# Mutating a nanobody against a Streptomyces activator domain protein

The target is a bacterial transcriptional activator domain-containing protein from Streptomyces.

Target sequence: MLLDDGDLDAAWREAIGRADDRQLQRLADLSRETRLVDALAVYLRLVGQLKEPTGDRVYERMARLLLDARACHRALGTEEEFTACLAALRTELKRRRKLMSILDRHGL

Starting nanobody, numbered sequentially: QVQLQESGGGLVQAGGSLRLSCAASGSSGIIFRMGWYRQAPGKQRELLASIFFNDFTNYADSVKDRFTISRDNAKNTVYLQINSLKPEDTAVYYCNSKVLRRYRGLEEYWGQGTQVTVSS

Backbone model:
Amino acid sequence: MLLDDGDLDAAWREAIGRADDRQLQRLADLSRETRLVDALAVYLRLVGQLKEPTGDRVYERMARLLLDARACHRALGTEEEFTACLAALRTELKRRRKLMSILDRHGL
Amino acid sequence: QVQLQESGGGLVQAGGSLRLSCAASGSSGIIFRMGWYRQAPGKQRELLASIFFNDFTNYADSVKDRFTISRDNAKNTVYLQINSLKPEDTAVYYCNSKVLRRYRGLEEYWGQGTQVTVSS
């Protein structure tokens, strides 16, 4: 849920609405140091889009995106909020035992 | 800054249902988390449900079988469906948001609250 674009970059908002997932992730990766909150939003959005699919490749991608999101939260000084978000994800997806194992292996 | 406006409270008989709404408006930032809390007279405010930017949700054990949080991104609105209401659910229900700002900063905002009263 994004608010009005008063303080948000309209170019980023437009890209989020139009770009595919790989392009969005590349934009976040390239912009992380200068647009930390925008990059975090992309990583979290992409994690949300991986909620329904299953499989090892999907689970490894989700773990990688979560590591990127954690790095952003750490840089923002908001790691407690990442921990809360991760806990909600683990609770909702707890029946996906392979995912839980993969998250554990990545230290998540 | 963000403004939160709750609606949908009222008087309802035990066993009934209500749908609470929280419309978010204002400028700047990403609403990282929206949450619903309640506070009964003489009790501490308690967290009931949260919904995160990536649509994952969490619930207090006391309500997880009866309450459902959801959102409509097009309306910037979060809902709390409260079913099978009991007199002990009588409280003021508050919407809360945590917002991440581009130039650093986590900010927390509260609505004014909406009264839910459950008659036996």

All structures and binding effects here are computed predictions, not measurements.

## The CDR2 aromatic site and the CDR1 and CDR3 loops

Should I expect p.Phe56Tyr with p.Arg101His to boost binding?

Result: No, expect a steep decline from the starting design. Binder Phe56, in CDR2, lies against target Lys51, Ala88, Leu89, Glu92 and Leu93, while Arg101, in CDR3, only grazes target Val37. The mutant cannot be placed reliably on the target, and neither mutation can be blamed separately.

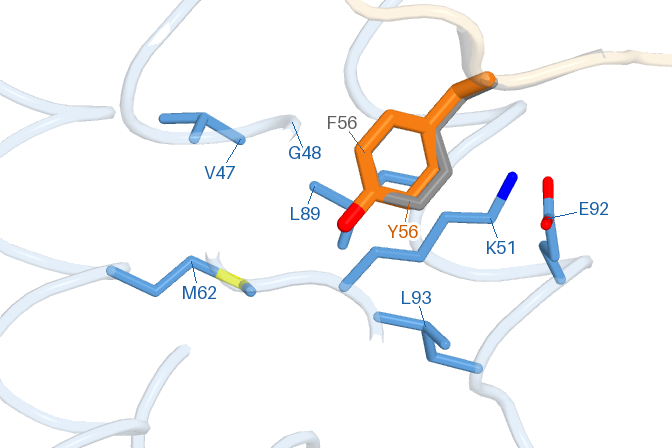
p.Phe56Tyr, with the old side chain gray, the new one orange and target residues, including Lys51, Leu89 and Glu92, blue. Here and below, any dashes link polar atoms that lie close in one sampled model; the text follows the consensus of the predictions, so the two can differ.

Briefly: what do p.Ile30Ser and p.Arg101Ser together do to binding?

Result: They are predicted to impair it severely. Binder Ile30, in CDR1, rests on target Val37 and Ala41. Small, polar serine would plausibly cover that hydrophobic patch poorly, but the mutant has no dependable bound model and the mutations are not separated.

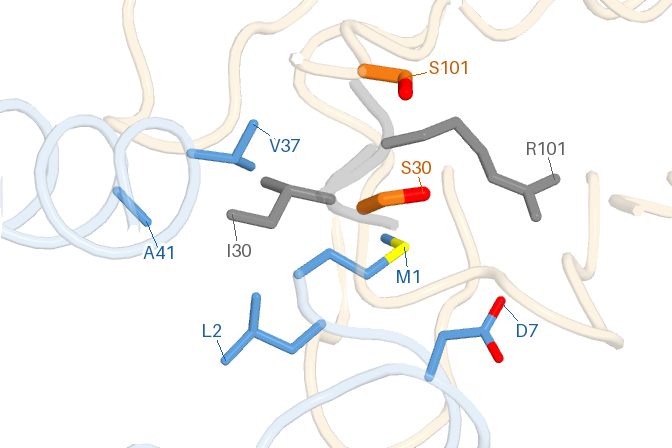
p.Ile30Ser and p.Arg101Ser overlaid on the earlier design's pose, with target Asp7, Val37 and Ala41.

In which direction does affinity move with p.Ser28Tyr and p.Arg101Phe?

Result: Upward, in the prediction, so this mutant becomes the current lead. Binder position 28, in CDR1, has no persistent target contact before or after, and Phe101 brushes target Val37 as arginine does. The contacts do not explain the gain or show which mutation supplies it.

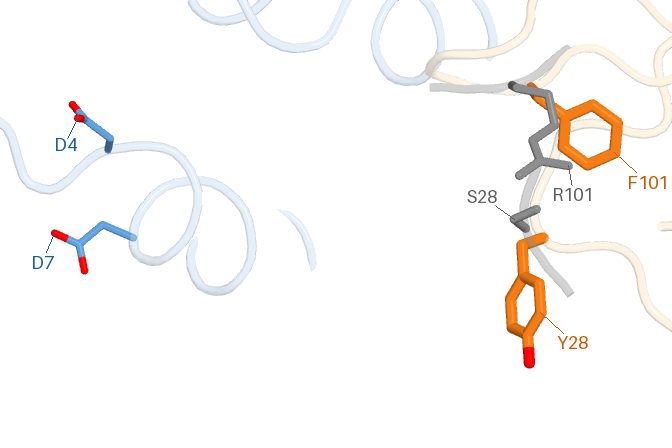
p.Arg101Phe and p.Ser28Tyr with target Asp4 and Asp7.

What consequence does p.Phe56Leu have for binding?

Result: Predicted binding becomes much weaker, and no convincing bound arrangement emerges. Leucine is hydrophobic but lacks the broad ring that spans target Lys51, Ala88, Leu89, Glu92 and Leu93. Hydrophobicity alone seems insufficient here.

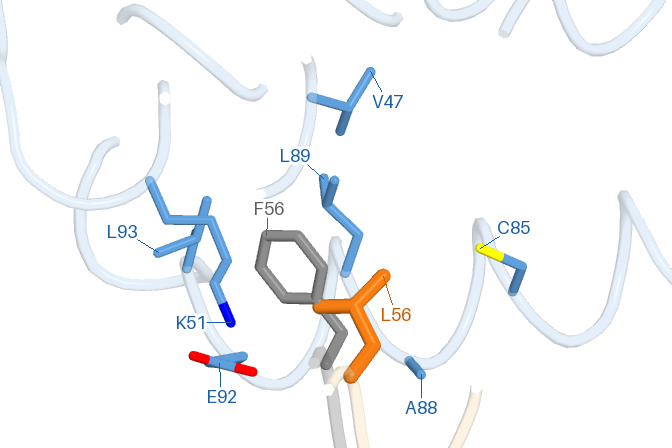
p.Phe56Leu with target Lys51, Ala88, Leu89, Glu92 and Leu93.

## The CDR1 edge

Does the p.Phe32His mutant outperform the current lead at binding?

Result: Yes, it is predicted to, and His32 is carried forward. Binder Phe32 touches target Leu44, His73 and Glu81. Histidine gives up Leu44, stays against His73 and Glu81, and adds a hydrogen bond to His73. A smaller, polar ring may better suit these polar neighbours.

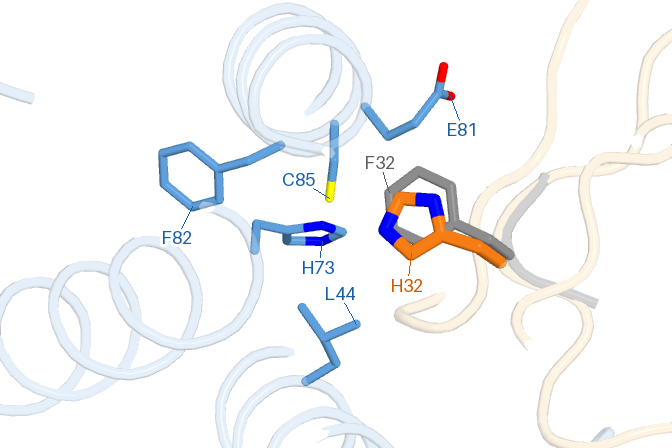
p.Phe32His with target Leu44, His73 and Glu81.

Should I expect p.Tyr28Ile to boost binding?

Result: Yes, a boost is predicted, and the current lead now carries Ile28, His32 and Phe101. Binder Tyr28 skims target Leu3, whereas Ile28 has no lasting contact. Nearby, binder Ile31 settles onto target Val37, Leu40 and Ala41. Meanwhile, binder His32 loses its packing against target His73 and Glu81, as does binder Asn54 against target Leu44. The benefit may be indirect, through better burial of Ile31.

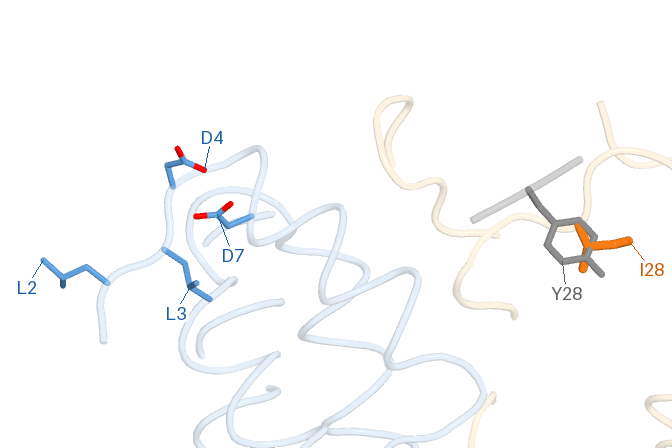
p.Tyr28Ile with target Leu2, Leu3, Asp4 and Asp7.

## Around target Val37 and Asp38

Briefly: what does p.Arg102Ser do to binding?

Result: It impairs predicted binding. Binder Arg102, in CDR3, forms a salt bridge with target Asp38 despite the like charge of target Arg35 nearby. Serine loses the bridge and only grazes target Val37. Binder Ile31 also leaves target Val37, Leu40 and Ala41, and new packing elsewhere apparently fails to compensate.

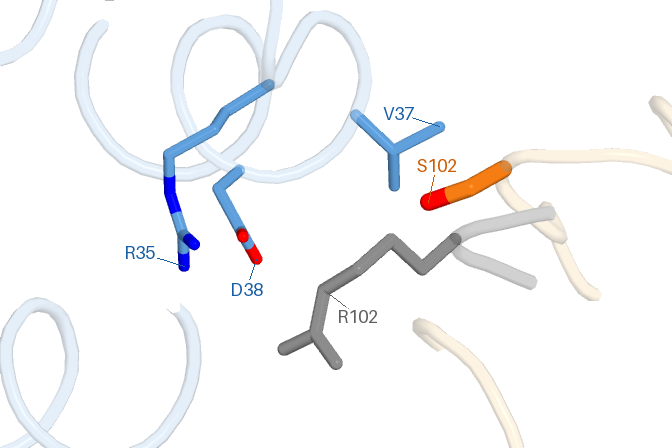
p.Arg102Ser with target Arg35, Val37 and Asp38.

In which direction does affinity move with p.Ile30Val?

Result: Sharply downward, as modelled. Binder Val30 keeps the contact with target Val37 and adds Ala41, but binder Ile31 loses its hold on target Val37, Leu40 and Ala41. The shorter side chain may reseat the loop unfavorably, although the contacts do not fully explain so large a drop.

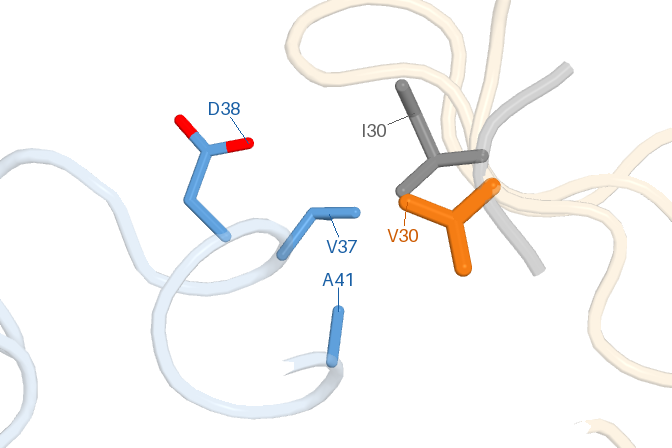
p.Ile30Val with target Val37, Asp38 and Ala41.

What consequence does p.Phe101Met have for binding?

Result: Computed binding becomes weaker. Either side chain makes only glancing contact with target Val37, so the contacts leave the preference for phenylalanine unexplained.

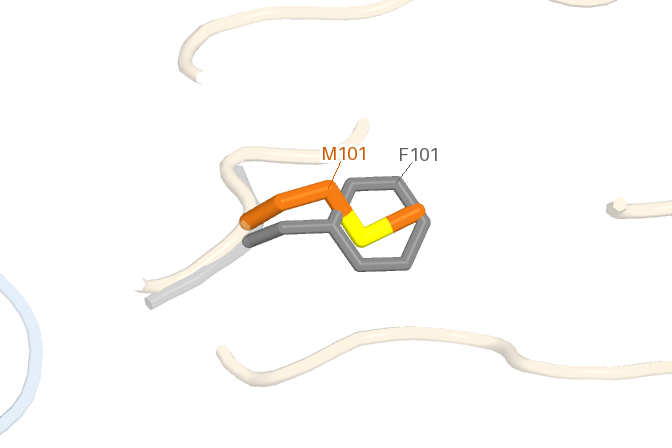
p.Phe101Met, with no target residue close enough to be drawn.

## Target Glu81 and the CDR2 face

Does the p.Arg33His mutant outperform the current lead at binding?

Result: No, it is predicted to underperform. Binder Arg33, in CDR1, makes a salt bridge with target Glu81, which the shorter, mostly neutral histidine scarcely reaches. Binder His32 gains a hydrogen bond to target His73, but binder Ile31 lifts off target Val37, Leu40 and Ala41. The lost charge pairing and packing probably outweigh the gains.

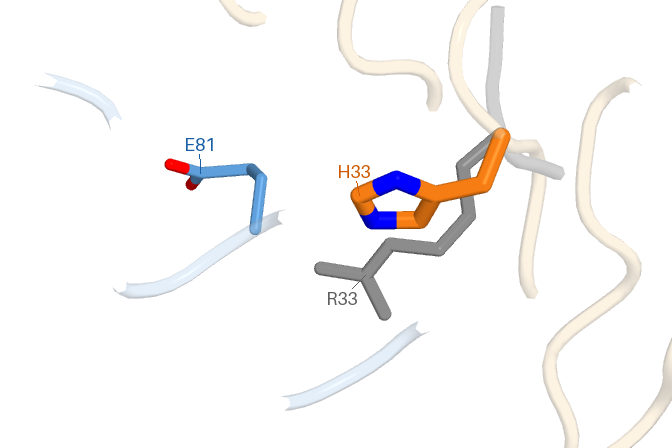
p.Arg33His with target Glu81.

Should I expect p.Asn54Thr with p.Val99Ile to boost binding?

Result: No, expect essentially no change, and neither mutation is kept. Binder Asn54, in CDR2, hydrogen-bonds to the backbone of target Leu44, while threonine leans against that residue instead. Binder Phe56 also picks up target Ala88, and position 99, in CDR3, has no regular contact either way. The exchanges may roughly cancel.

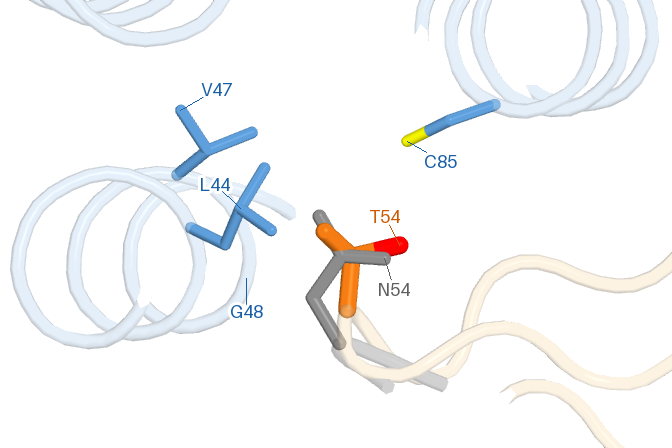
p.Asn54Thr with target Leu44, Val47, Gly48 and Cys85.

Briefly: what does p.Asn58Ala do to binding?

Result: It has no appreciable predicted effect, so the current lead stands. Both residues at this CDR2 position just brush target Ala88, suggesting that the amide contributes little.

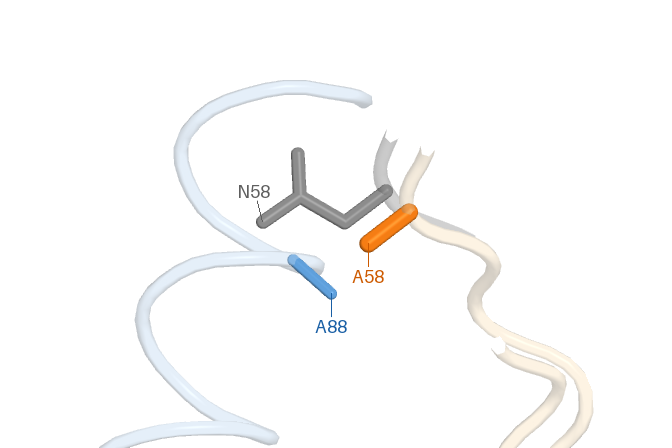
p.Asn58Ala with target Ala88.

In which direction does affinity move with p.Phe56His?

Result: Predicted affinity moves far downward. Binder His56 still lies against target Lys51 and Leu89, but it loses Leu93 and trades packing on Glu92 for a hydrogen bond. Target Leu44 also loses its contact with binder Ile31 and its hydrogen bond to binder Asn54. A polar ring appears to be a poor substitute for phenylalanine's nonpolar surface.

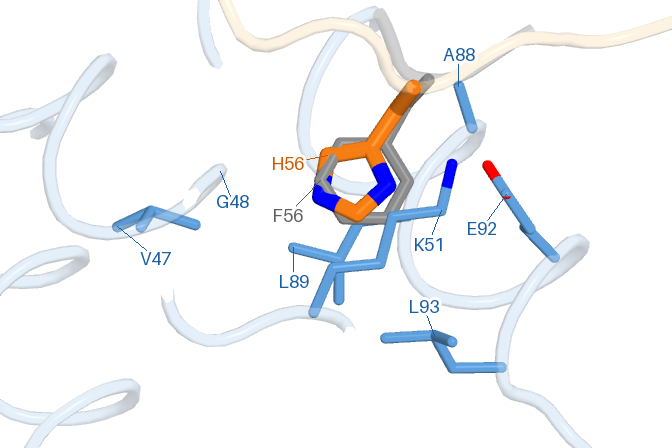
p.Phe56His with target Lys51, Leu89, Glu92 and Leu93.

## The CDR3 contacts

What consequence does p.Leu100His have for binding?

Result: Binding is expected to become much weaker. Binder Leu100 sits against target Val37, and the mutant finds no trustworthy position on the target. Histidine may be too polar or awkwardly shaped for this hydrophobic contact.

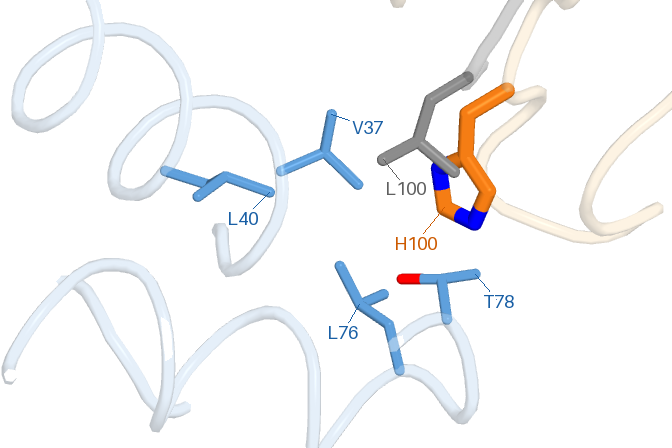
p.Leu100His overlaid on the earlier design's pose, with target Val37, Leu40, Leu76 and Thr78.

Does the p.Arg102His mutant outperform the current lead at binding?

Result: No, it underperforms in the prediction. Binder His102 rests on target Val37 without bridging to Asp38. Binder Asn54 loses its hydrogen bond to target Leu44, and binder Leu106 parts from target Thr78. Serine and histidine both forfeit the salt bridge, which suggests that arginine's reach and charge matter.

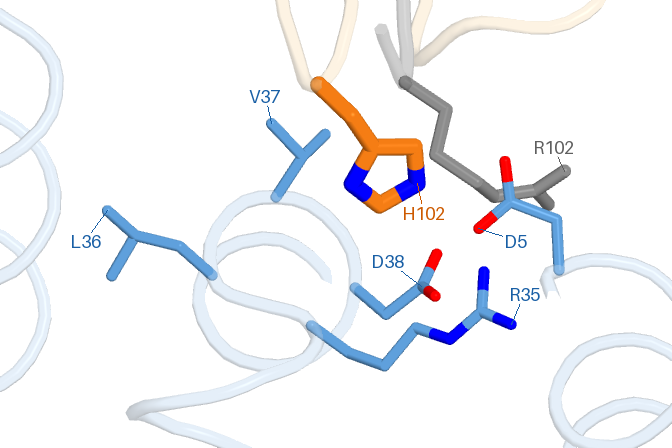
p.Arg102His with target Arg35, Val37 and Asp38.

## Across CDR1 and CDR2

Should I expect p.Arg33Asn with p.Phe56Met to boost binding?

Result: No, expect a large decline. Binder Asn33 replaces the salt bridge to target Glu81 with a hydrogen bond. Binder Met56 keeps target Lys51, Leu89 and Glu92 and adds Ala88, but misses Leu93. Binder Ile31 again withdraws from target Val37, Leu40 and Ala41. Losing either the charge or the ring could hurt, and their shares cannot be separated.

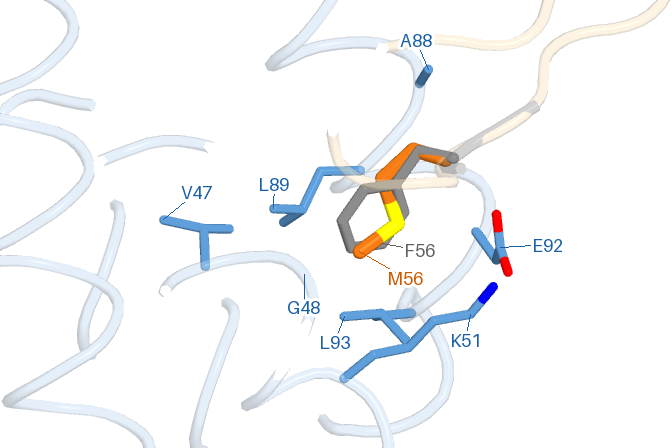
p.Phe56Met with target Lys51, Ala88, Leu89, Glu92 and Leu93.

## The whole interface

The best design carries p.Ser28Ile, p.Phe32His and p.Arg101Phe relative to the start. It is predicted to bind far better, with a confidently modelled interface.

Final sequence: QVQLQESGGGLVQAGGSLRLSCAASGSIGIIHRMGWYRQAPGKQRELLASIFFNDFTNYADSVKDRFTISRDNAKNTVYLQINSLKPEDTAVYYCNSKVLFRYRGLEEYWGQGTQVTVSS

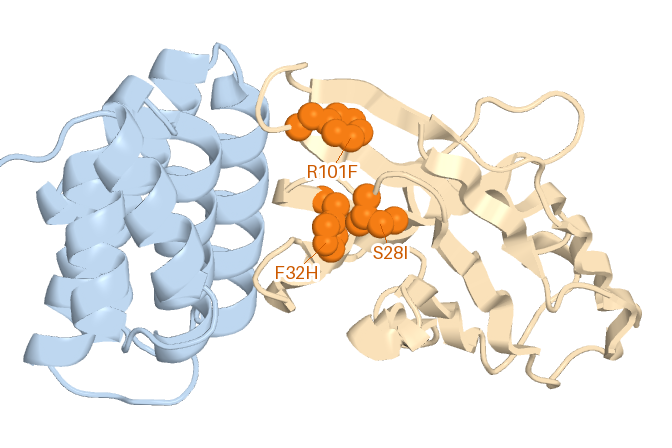
The final complex, with the target pale blue, the binder pale orange and side chains that differ from the start as orange spheres.

The predictions favor a nonpolar aromatic ring at binder position 56, facing target Lys51, Leu89, Glu92 and Leu93. They also favor branched hydrophobic side chains around target Val37: binder Ile30, Leu100 and, judging from contacts alone, Ile31. Long, positive side chains at binder Arg33 and Arg102 pair with target Glu81 and Asp38, respectively. Binder Phe52, Phe53, Thr57, Lys98 and Leu106 also form part of the interface, but no mutant tests them.

At the margins, the predictions prefer binder Ile28, His32 and Phe101, although none is a main contact in the final model. Positions 54, 58 and 99 tolerate the mutations tried. The predictions argue against replacing the binder's Phe56, shortening Ile30, putting histidine at position 100, or removing either salt-bridging arginine.